Mutating a nanobody against a LuxR-family regulator

The target is a bacterial regulatory protein of the LuxR family from Nocardiaceae, or possibly one domain of it.

Target sequence: MEFVQSTRMAPTCMAHVRGRRVNSRTPRLSAREIEVLLTWLRADSKQEVALELRVGVGTVNTHISRIRTKYINVGRPAPTKAALFARAIQDGHTTLDEW

The site is largely helical, with hydrophobic side chains bordered by charged and polar ones. The binder is a nanobody, whose three variable loops are called CDR1, CDR2 and CDR3.

Starting nanobody: QVQLVESGGGLVQPGGSLRLSCAASGSTSSILLMGWYRQAPGEQRESVASMFNSGSTLYADSVKGRFTISRDNAKNTVALQMNSLKPEDTAVYYCHALDMANDRARSYWGQGTQVTVSS

A model of the two together, with the target as the first chain:
Amino acid sequence: MEFVQSTRMAPTCMAHVRGRRVNSRTPRLSAREIEVLLTWLRADSKQEVALELRVGVGTVNTHISRIRTKYINVGRPAPTKAALFARAIQDGHTTLDEW
Amino acid sequence: QVQLVESGGGLVQPGGSLRLSCAASGSTSSILLMGWYRQAPGEQRESVASMFNSGSTLYADSVKGRFTISRDNAKNTVALQMNSLKPEDTAVYYCHALDMANDRARSYWGQGTQVTVSS
């Protein structure tokens, strides 16, 4: 499957959204926000995320809330974990092959 | 739990067409997307086409313009129309569903159906 690049030169840190913004309302997530998001999508609880990332649960909650706000601001609200998962796949932060 | 039942594989000549179908049953209310993967001998399994609940689709570059994923009138059923088939499309094709029951990502797989493109 080649519709999502496995390298991170494309949509994230290297290829910032310069060429993609024409028809995309992809929020700008920081590297840390992407890390928290993907860790959350694999976890059963925010406590697991906190342990994995060596932060407090409050910090995890703050990051997830910030990510959701960024999606609201571009007209693509993600109020559930399933919605966040769909966004992560659509925006290239993860690929179907990894799940 | 989700069960996937596939149909439609077979032997076809290059340039030919096949249509695969897959129905999901069981606890299906939380399925986020359904689609198709394929695996040729000695290769890694690769995603071919997927459709989200919203109707948004994703295709592998190698099949764009030749394959079309669609959803049947019966909910939780997806089909893959495969046109202009090439020998390199030969593989076992697996139906895939990504479920989010209890906010936990879980993949479910069909048993696979062989597609062989050979003259």

Residues are numbered sequentially along each chain, not by an antibody scheme. The target's site includes Lys81, Ala82, Phe85, Ala86, Ile89, Gln90, Leu96 and Asp97 in helices, and Asp44 and Trp99 in loops. All mutations are in the nanobody. Structures and binding effects alike come from a computer model, not from measurements.

In the starting design, Leu33 of CDR1 rests on target Leu96, and Phe52 of CDR2 lies against target Ala86, Ile89 and Gln90. What does Leu33Phe+Phe52Tyr do?

The variant underperforms the starting design in silico and is dropped. It has no reliable modelled pose. Extra bulk at 33 or the new hydroxyl at 52 may fit poorly, but their effects cannot be separated.

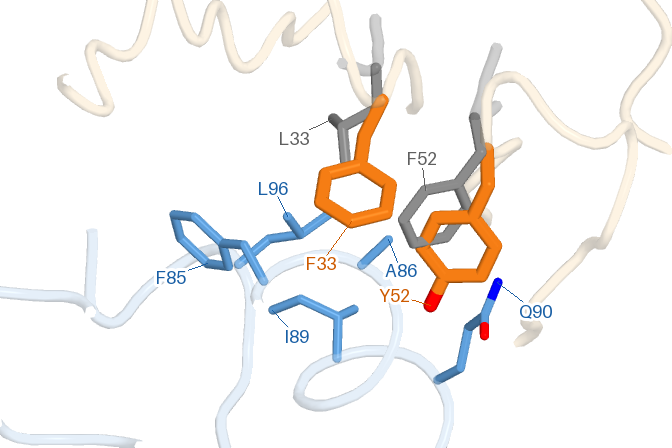
Leu33Phe+Phe52Tyr is shown with old side chains in gray, new ones in orange, and target Phe85, Ala86, Ile89, Gln90 and Leu96 in blue. Each close-up shows one of several predicted models, with close polar atoms joined by dashes; the text follows the consensus of the predictions, so the two can differ.

Leu32 in CDR1 touches target Phe85 and Ala86. How does Leu32Arg fare?

It is predicted to weaken binding, so the starting design stays. The model cannot place this variant with confidence, plausibly because a charged group is costly to bury against nonpolar side chains.

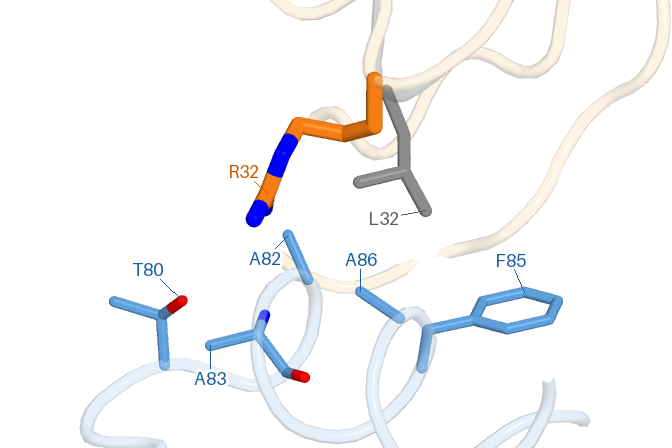
Leu32Arg is laid onto the earlier pose, near target Ala82, Phe85 and Ala86.

Ser107 in CDR3 only grazes target Trp99. What follows from Ser107Asn?

This variant outperforms the start in silico and becomes the best design so far. The pose shifts, and Asn107 forms a hydrogen bond to the backbone of target Trp99. Its longer side chain probably spans a gap that serine cannot.

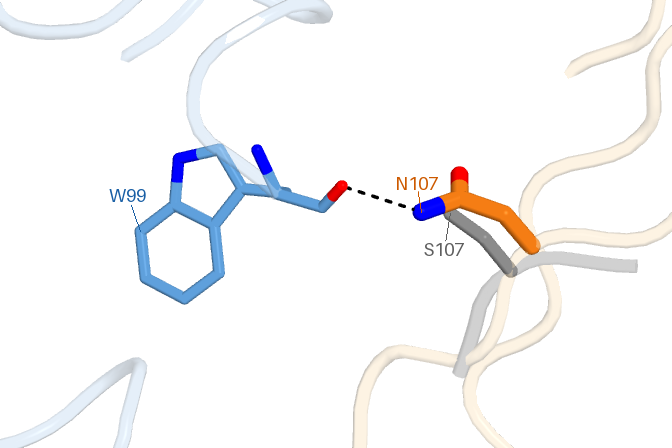
Ser107Asn is shown beside target Trp99.

Asp103 in CDR3 leans on target Lys81 and makes a backbone hydrogen bond with it. What is the effect of Asp103Pro?

Predicted binding weakens sharply, and the mutation is discarded. No dependable pose emerges. Proline lacks an amide hydrogen and restricts backbone angles, so it may disrupt the loop's hydrogen bonding or its shape.

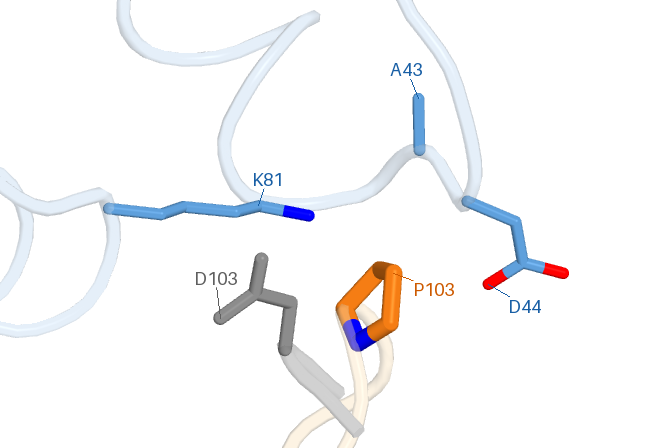
Asp103Pro is overlaid on the earlier pose, with target Ala43, Asp44 and Lys81.

What happens with Phe52Gln, which replaces the ring covering target Ala86, Ile89 and Gln90 with an amide?

The variant underperforms the best design so far by a wide margin in silico and is not kept. Its placement is uncertain. A flexible, polar side chain is probably a poor substitute for a broad hydrophobic face on this stretch of helix.

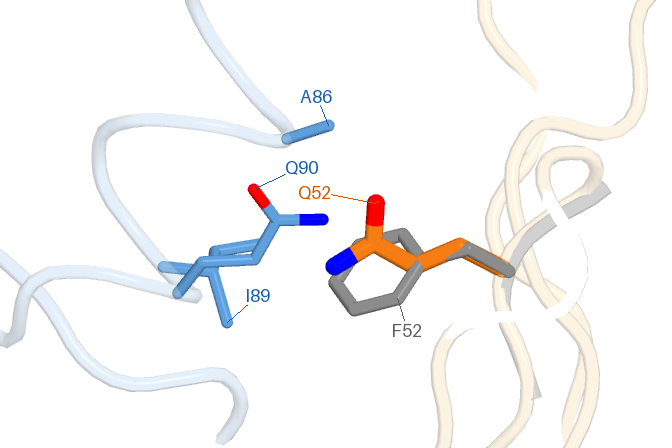
Phe52Gln is placed on the earlier pose, facing target Ala86, Ile89 and Gln90.

Met100 in CDR3 sits against target Lys81, Ala82 and Phe85. How does Met100Phe compare?

It is predicted to strengthen binding and is carried forward with Ser107Asn. Phe100 meets the same target residues, and its rigid ring may fill the space beside Phe85 more fully. The gain comes despite a shift in pose that costs the binder's Asp103 its backbone hydrogen bond to Lys81, and the binder's Arg104 its packing against target Asp44.

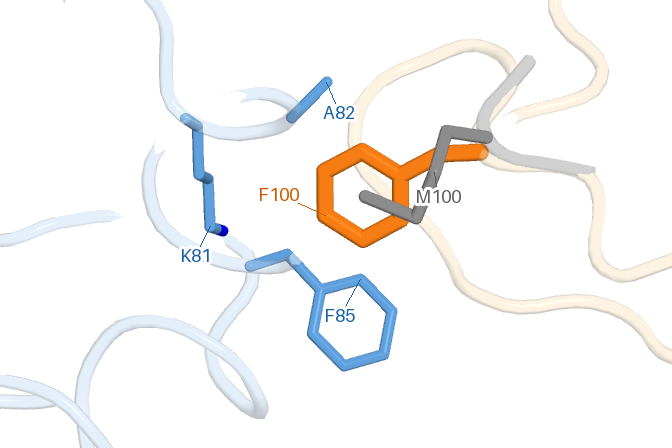
Met100Phe is shown with target Lys81, Ala82 and Phe85, the old binder laid onto the new pose.

The binder now sets Phe52 against target Ala86, Ile89 and Gln90, and Phe100 against target Lys81, Ala82 and Phe85. What does Phe52Tyr+Phe100Ile bring?

The pair greatly underperforms in silico, and both phenylalanines stay. There is no trustworthy pose to inspect. Tyrosine may bury an unpaired hydroxyl, and the shorter, branched isoleucine may cover less of the helix; either or both could be responsible.

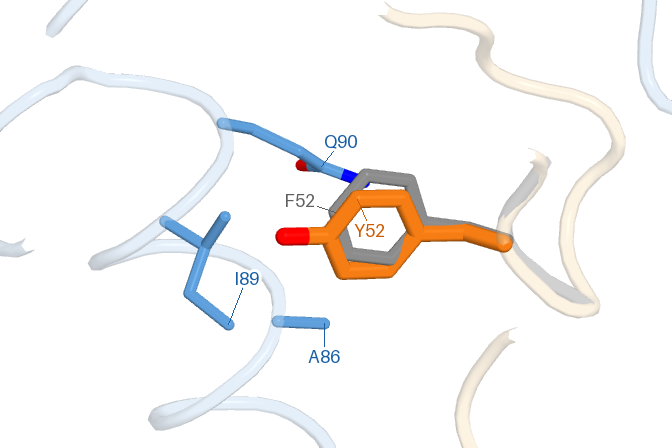
Phe52Tyr is superimposed on the earlier pose, beside target Ala86, Ile89 and Gln90.

Arg104 in CDR3 forms a salt bridge with target Asp44. What comes of Arg104Thr?

Binding is predicted to weaken, so arginine is retained. The pose shifts, and Thr104 makes no lasting contact with the target. Losing the salt bridge is the likely cause, since threonine is short and uncharged.

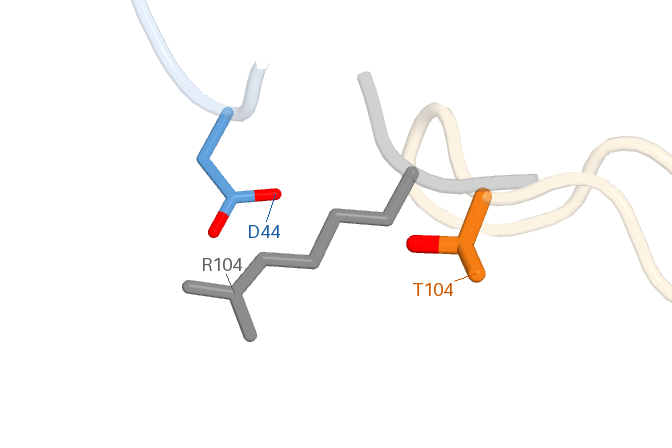
Arg104Thr is shown with target Asp44.

Ile31 in CDR1 has no consistent contact with the target, while Phe52 rests on target Ala86, Ile89 and Gln90. How does Ile31Trp+Phe52His perform?

It underperforms heavily in silico, and neither mutation is kept. The model finds no convincing pose. A smaller, more polar ring at 52 could suffer much as glutamine does, though the bulky tryptophan may also contribute.

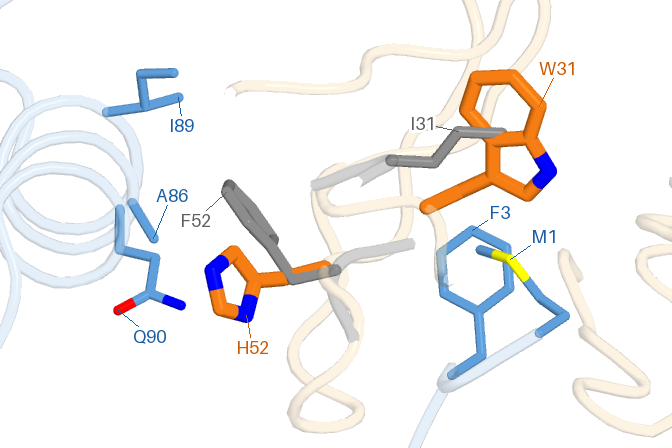
Ile31Trp+Phe52His is laid onto the earlier pose, with target Met1, Phe3, Ala86, Ile89 and Gln90.

Gly55 in CDR2 makes no stable contact with the target. What happens when it changes together with Phe52, the partner of target Ala86, Ile89 and Gln90, in Phe52Ala+Gly55Lys?

The pair is predicted to weaken binding greatly and is set aside. Its pose is unresolved. Alanine removes nearly all of the packing surface at 52, a plausible cause, but the effect of a long, charged side chain at 55 is not isolated.

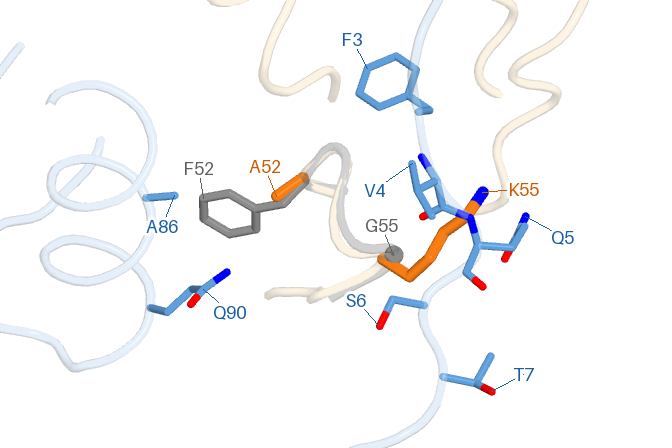
Phe52Ala+Gly55Lys is overlaid on the earlier pose, with target Phe3 through Thr7, Ala86 and Gln90.

The binder's Leu33 touches target Leu96. What does Leu33Trp do by itself?

In silico it underperforms the best design so far by a long way, and leucine stays. The variant cannot be placed reliably. Together with the earlier pair containing Leu33Phe, this suggests that there is little room for an aromatic ring here.

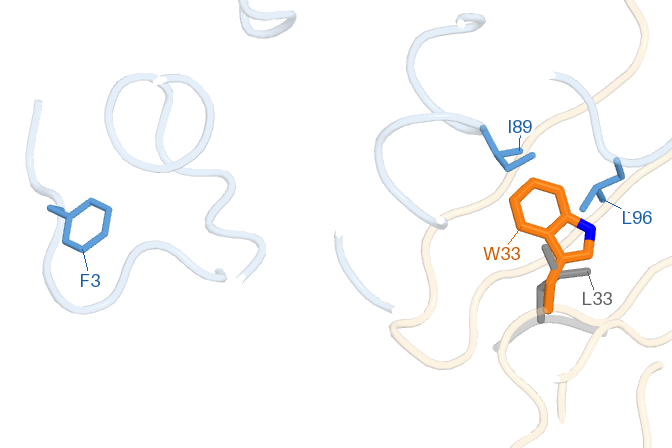
Leu33Trp is shown among target Phe3, Ile89 and Leu96.

Neither Ile31 nor Gly55 of the binder holds a persistent contact with the target. What is the result of Ile31Asn+Gly55Phe?

Predicted binding is much weaker, and the pair is dropped. The nanobody adopts a different pose, in which Asn31 still lacks a regular partner and Phe55 only brushes target Gln90. The contacts do not explain so large a loss, though the original residues may help shape their loops.

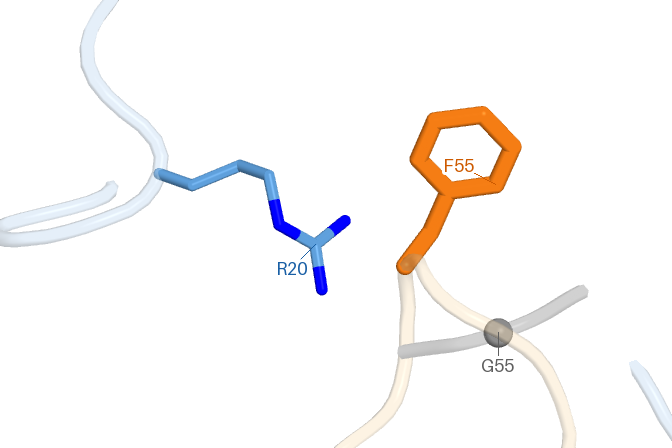
Gly55Phe is shown with target Arg20, the old binder laid onto the new pose.

In CDR3, Arg104 pairs with target Asp44, and Ala105 now touches target Phe85. How does Arg104Lys+Ala105Pro fare?

The variant outperforms the best design so far in silico and takes its place. Lys104 keeps the salt bridge, and Pro105 nestles against both target Phe85 and Trp99. As the pose shifts, the binder's Asp103 regains its backbone hydrogen bond to target Lys81. Proline often packs well against aromatic rings and may steady the loop, but the gain belongs to the two mutations together.

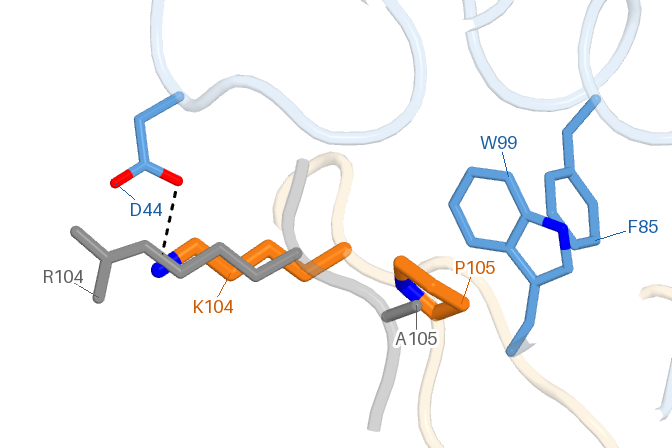
Arg104Lys+Ala105Pro is shown with target Asp44, Phe85 and Trp99.

The binder's Phe52 still contacts target Ala86, Ile89 and Gln90, and its Phe100 contacts target Lys81, Ala82 and Phe85. What about Phe52His+Phe100Tyr, which keeps a ring at each position?

A large weakening of binding is predicted, so the phenylalanines remain. No pose is well supported. Both replacements add polarity, which suggests that being aromatic is not enough at one or both positions.

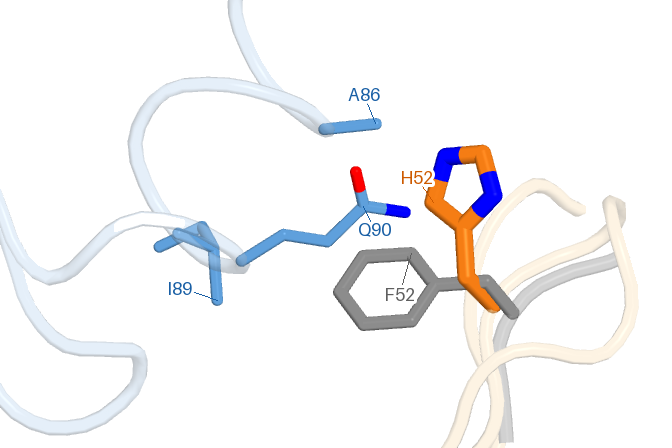
Phe52His is placed on the earlier pose, next to target Ala86, Ile89 and Gln90.

Leu58 in CDR2 lies against target Ile89, and Leu98 in CDR3 against target Phe85. What does Leu58Met+Leu98Ile do?

It is predicted to strengthen binding, and both mutations are kept. Met58 and Ile98 touch the same partners as before, while the pose shifts and the binder's Leu33 loses contact with target Leu96. The contacts alone do not account for the gain, which may reflect a closer fit of hydrophobic shapes at either position.

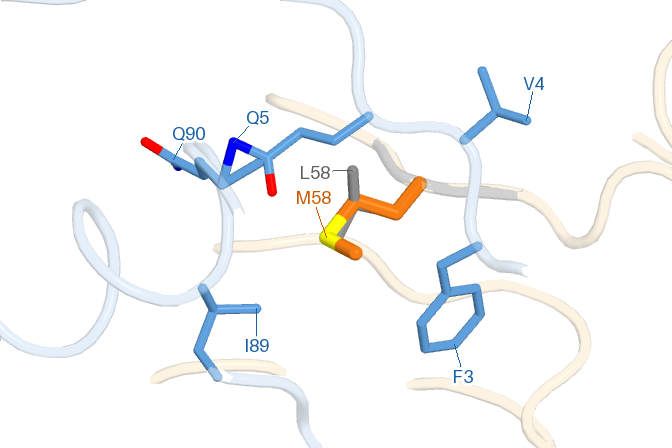
Leu58Met is shown with target Phe3, Val4, Gln5, Ile89 and Gln90, the old binder laid onto the new pose.

Pro105 in CDR3 rests on the rings of target Phe85 and Trp99. What is the effect of Pro105Asn?

The variant severely underperforms in silico, and proline is retained. The model settles on no clear pose. Alanine and proline both offer these rings a compact, nonpolar surface, so asparagine's polar amide is probably a poor match.

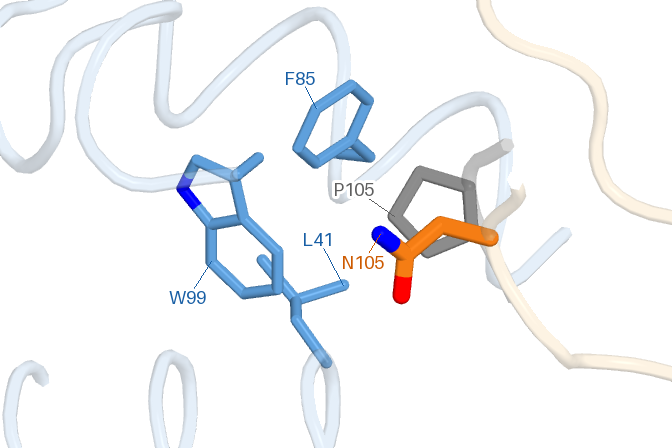
Pro105Asn is shown with target Leu41, Phe85 and Trp99.

The best design overall carries Leu58Met+Leu98Ile+Met100Phe+Arg104Lys+Ala105Pro+Ser107Asn. It far outperforms the starting design in silico, and its interface is predicted with confidence.

Final nanobody: QVQLVESGGGLVQPGGSLRLSCAASGSTSSILLMGWYRQAPGEQRESVASMFNSGSTMYADSVKGRFTISRDNAKNTVALQMNSLKPEDTAVYYCHAIDFANDKPRNYWGQGTQVTVSS

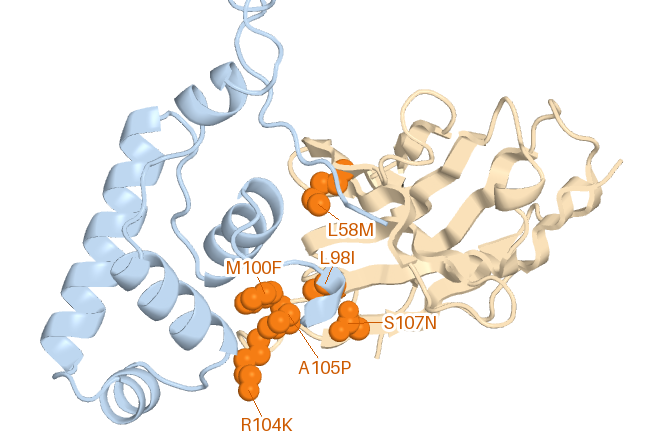
The whole final complex is shown with the target in pale blue, the binder in pale orange, and side chains that differ from the start as orange spheres.

The predictions favor a binder that covers the target helix from Lys81 to Gln90 with hydrophobic side chains. Target Phe85 is the hub, met by the binder's Leu32, Ile98, Phe100 and Pro105, while the binder's Phe52 and Met58 meet target Ile89. Phenylalanine is preferred at 52 and 100, and a compact nonpolar residue at 105. Support for Met58 and Ile98 comes only as a pair.

Around this core, the predictions favor a long, positively charged side chain at 104 for target Asp44, and asparagine at 107 to reach the backbone of target Trp99. The final model also has hydrogen bonds from the binder's Asp103 to target Lys81, through the backbone, and from framework Tyr37 to target Asp97.

They argue against charged or polar replacements at binder positions 32, 52 and 105, a bulky ring at 33, proline at 103, and loss of the charge at 104. Even positions 31 and 55, which have no regular target partner, call for caution, since changing them together can greatly weaken predicted binding.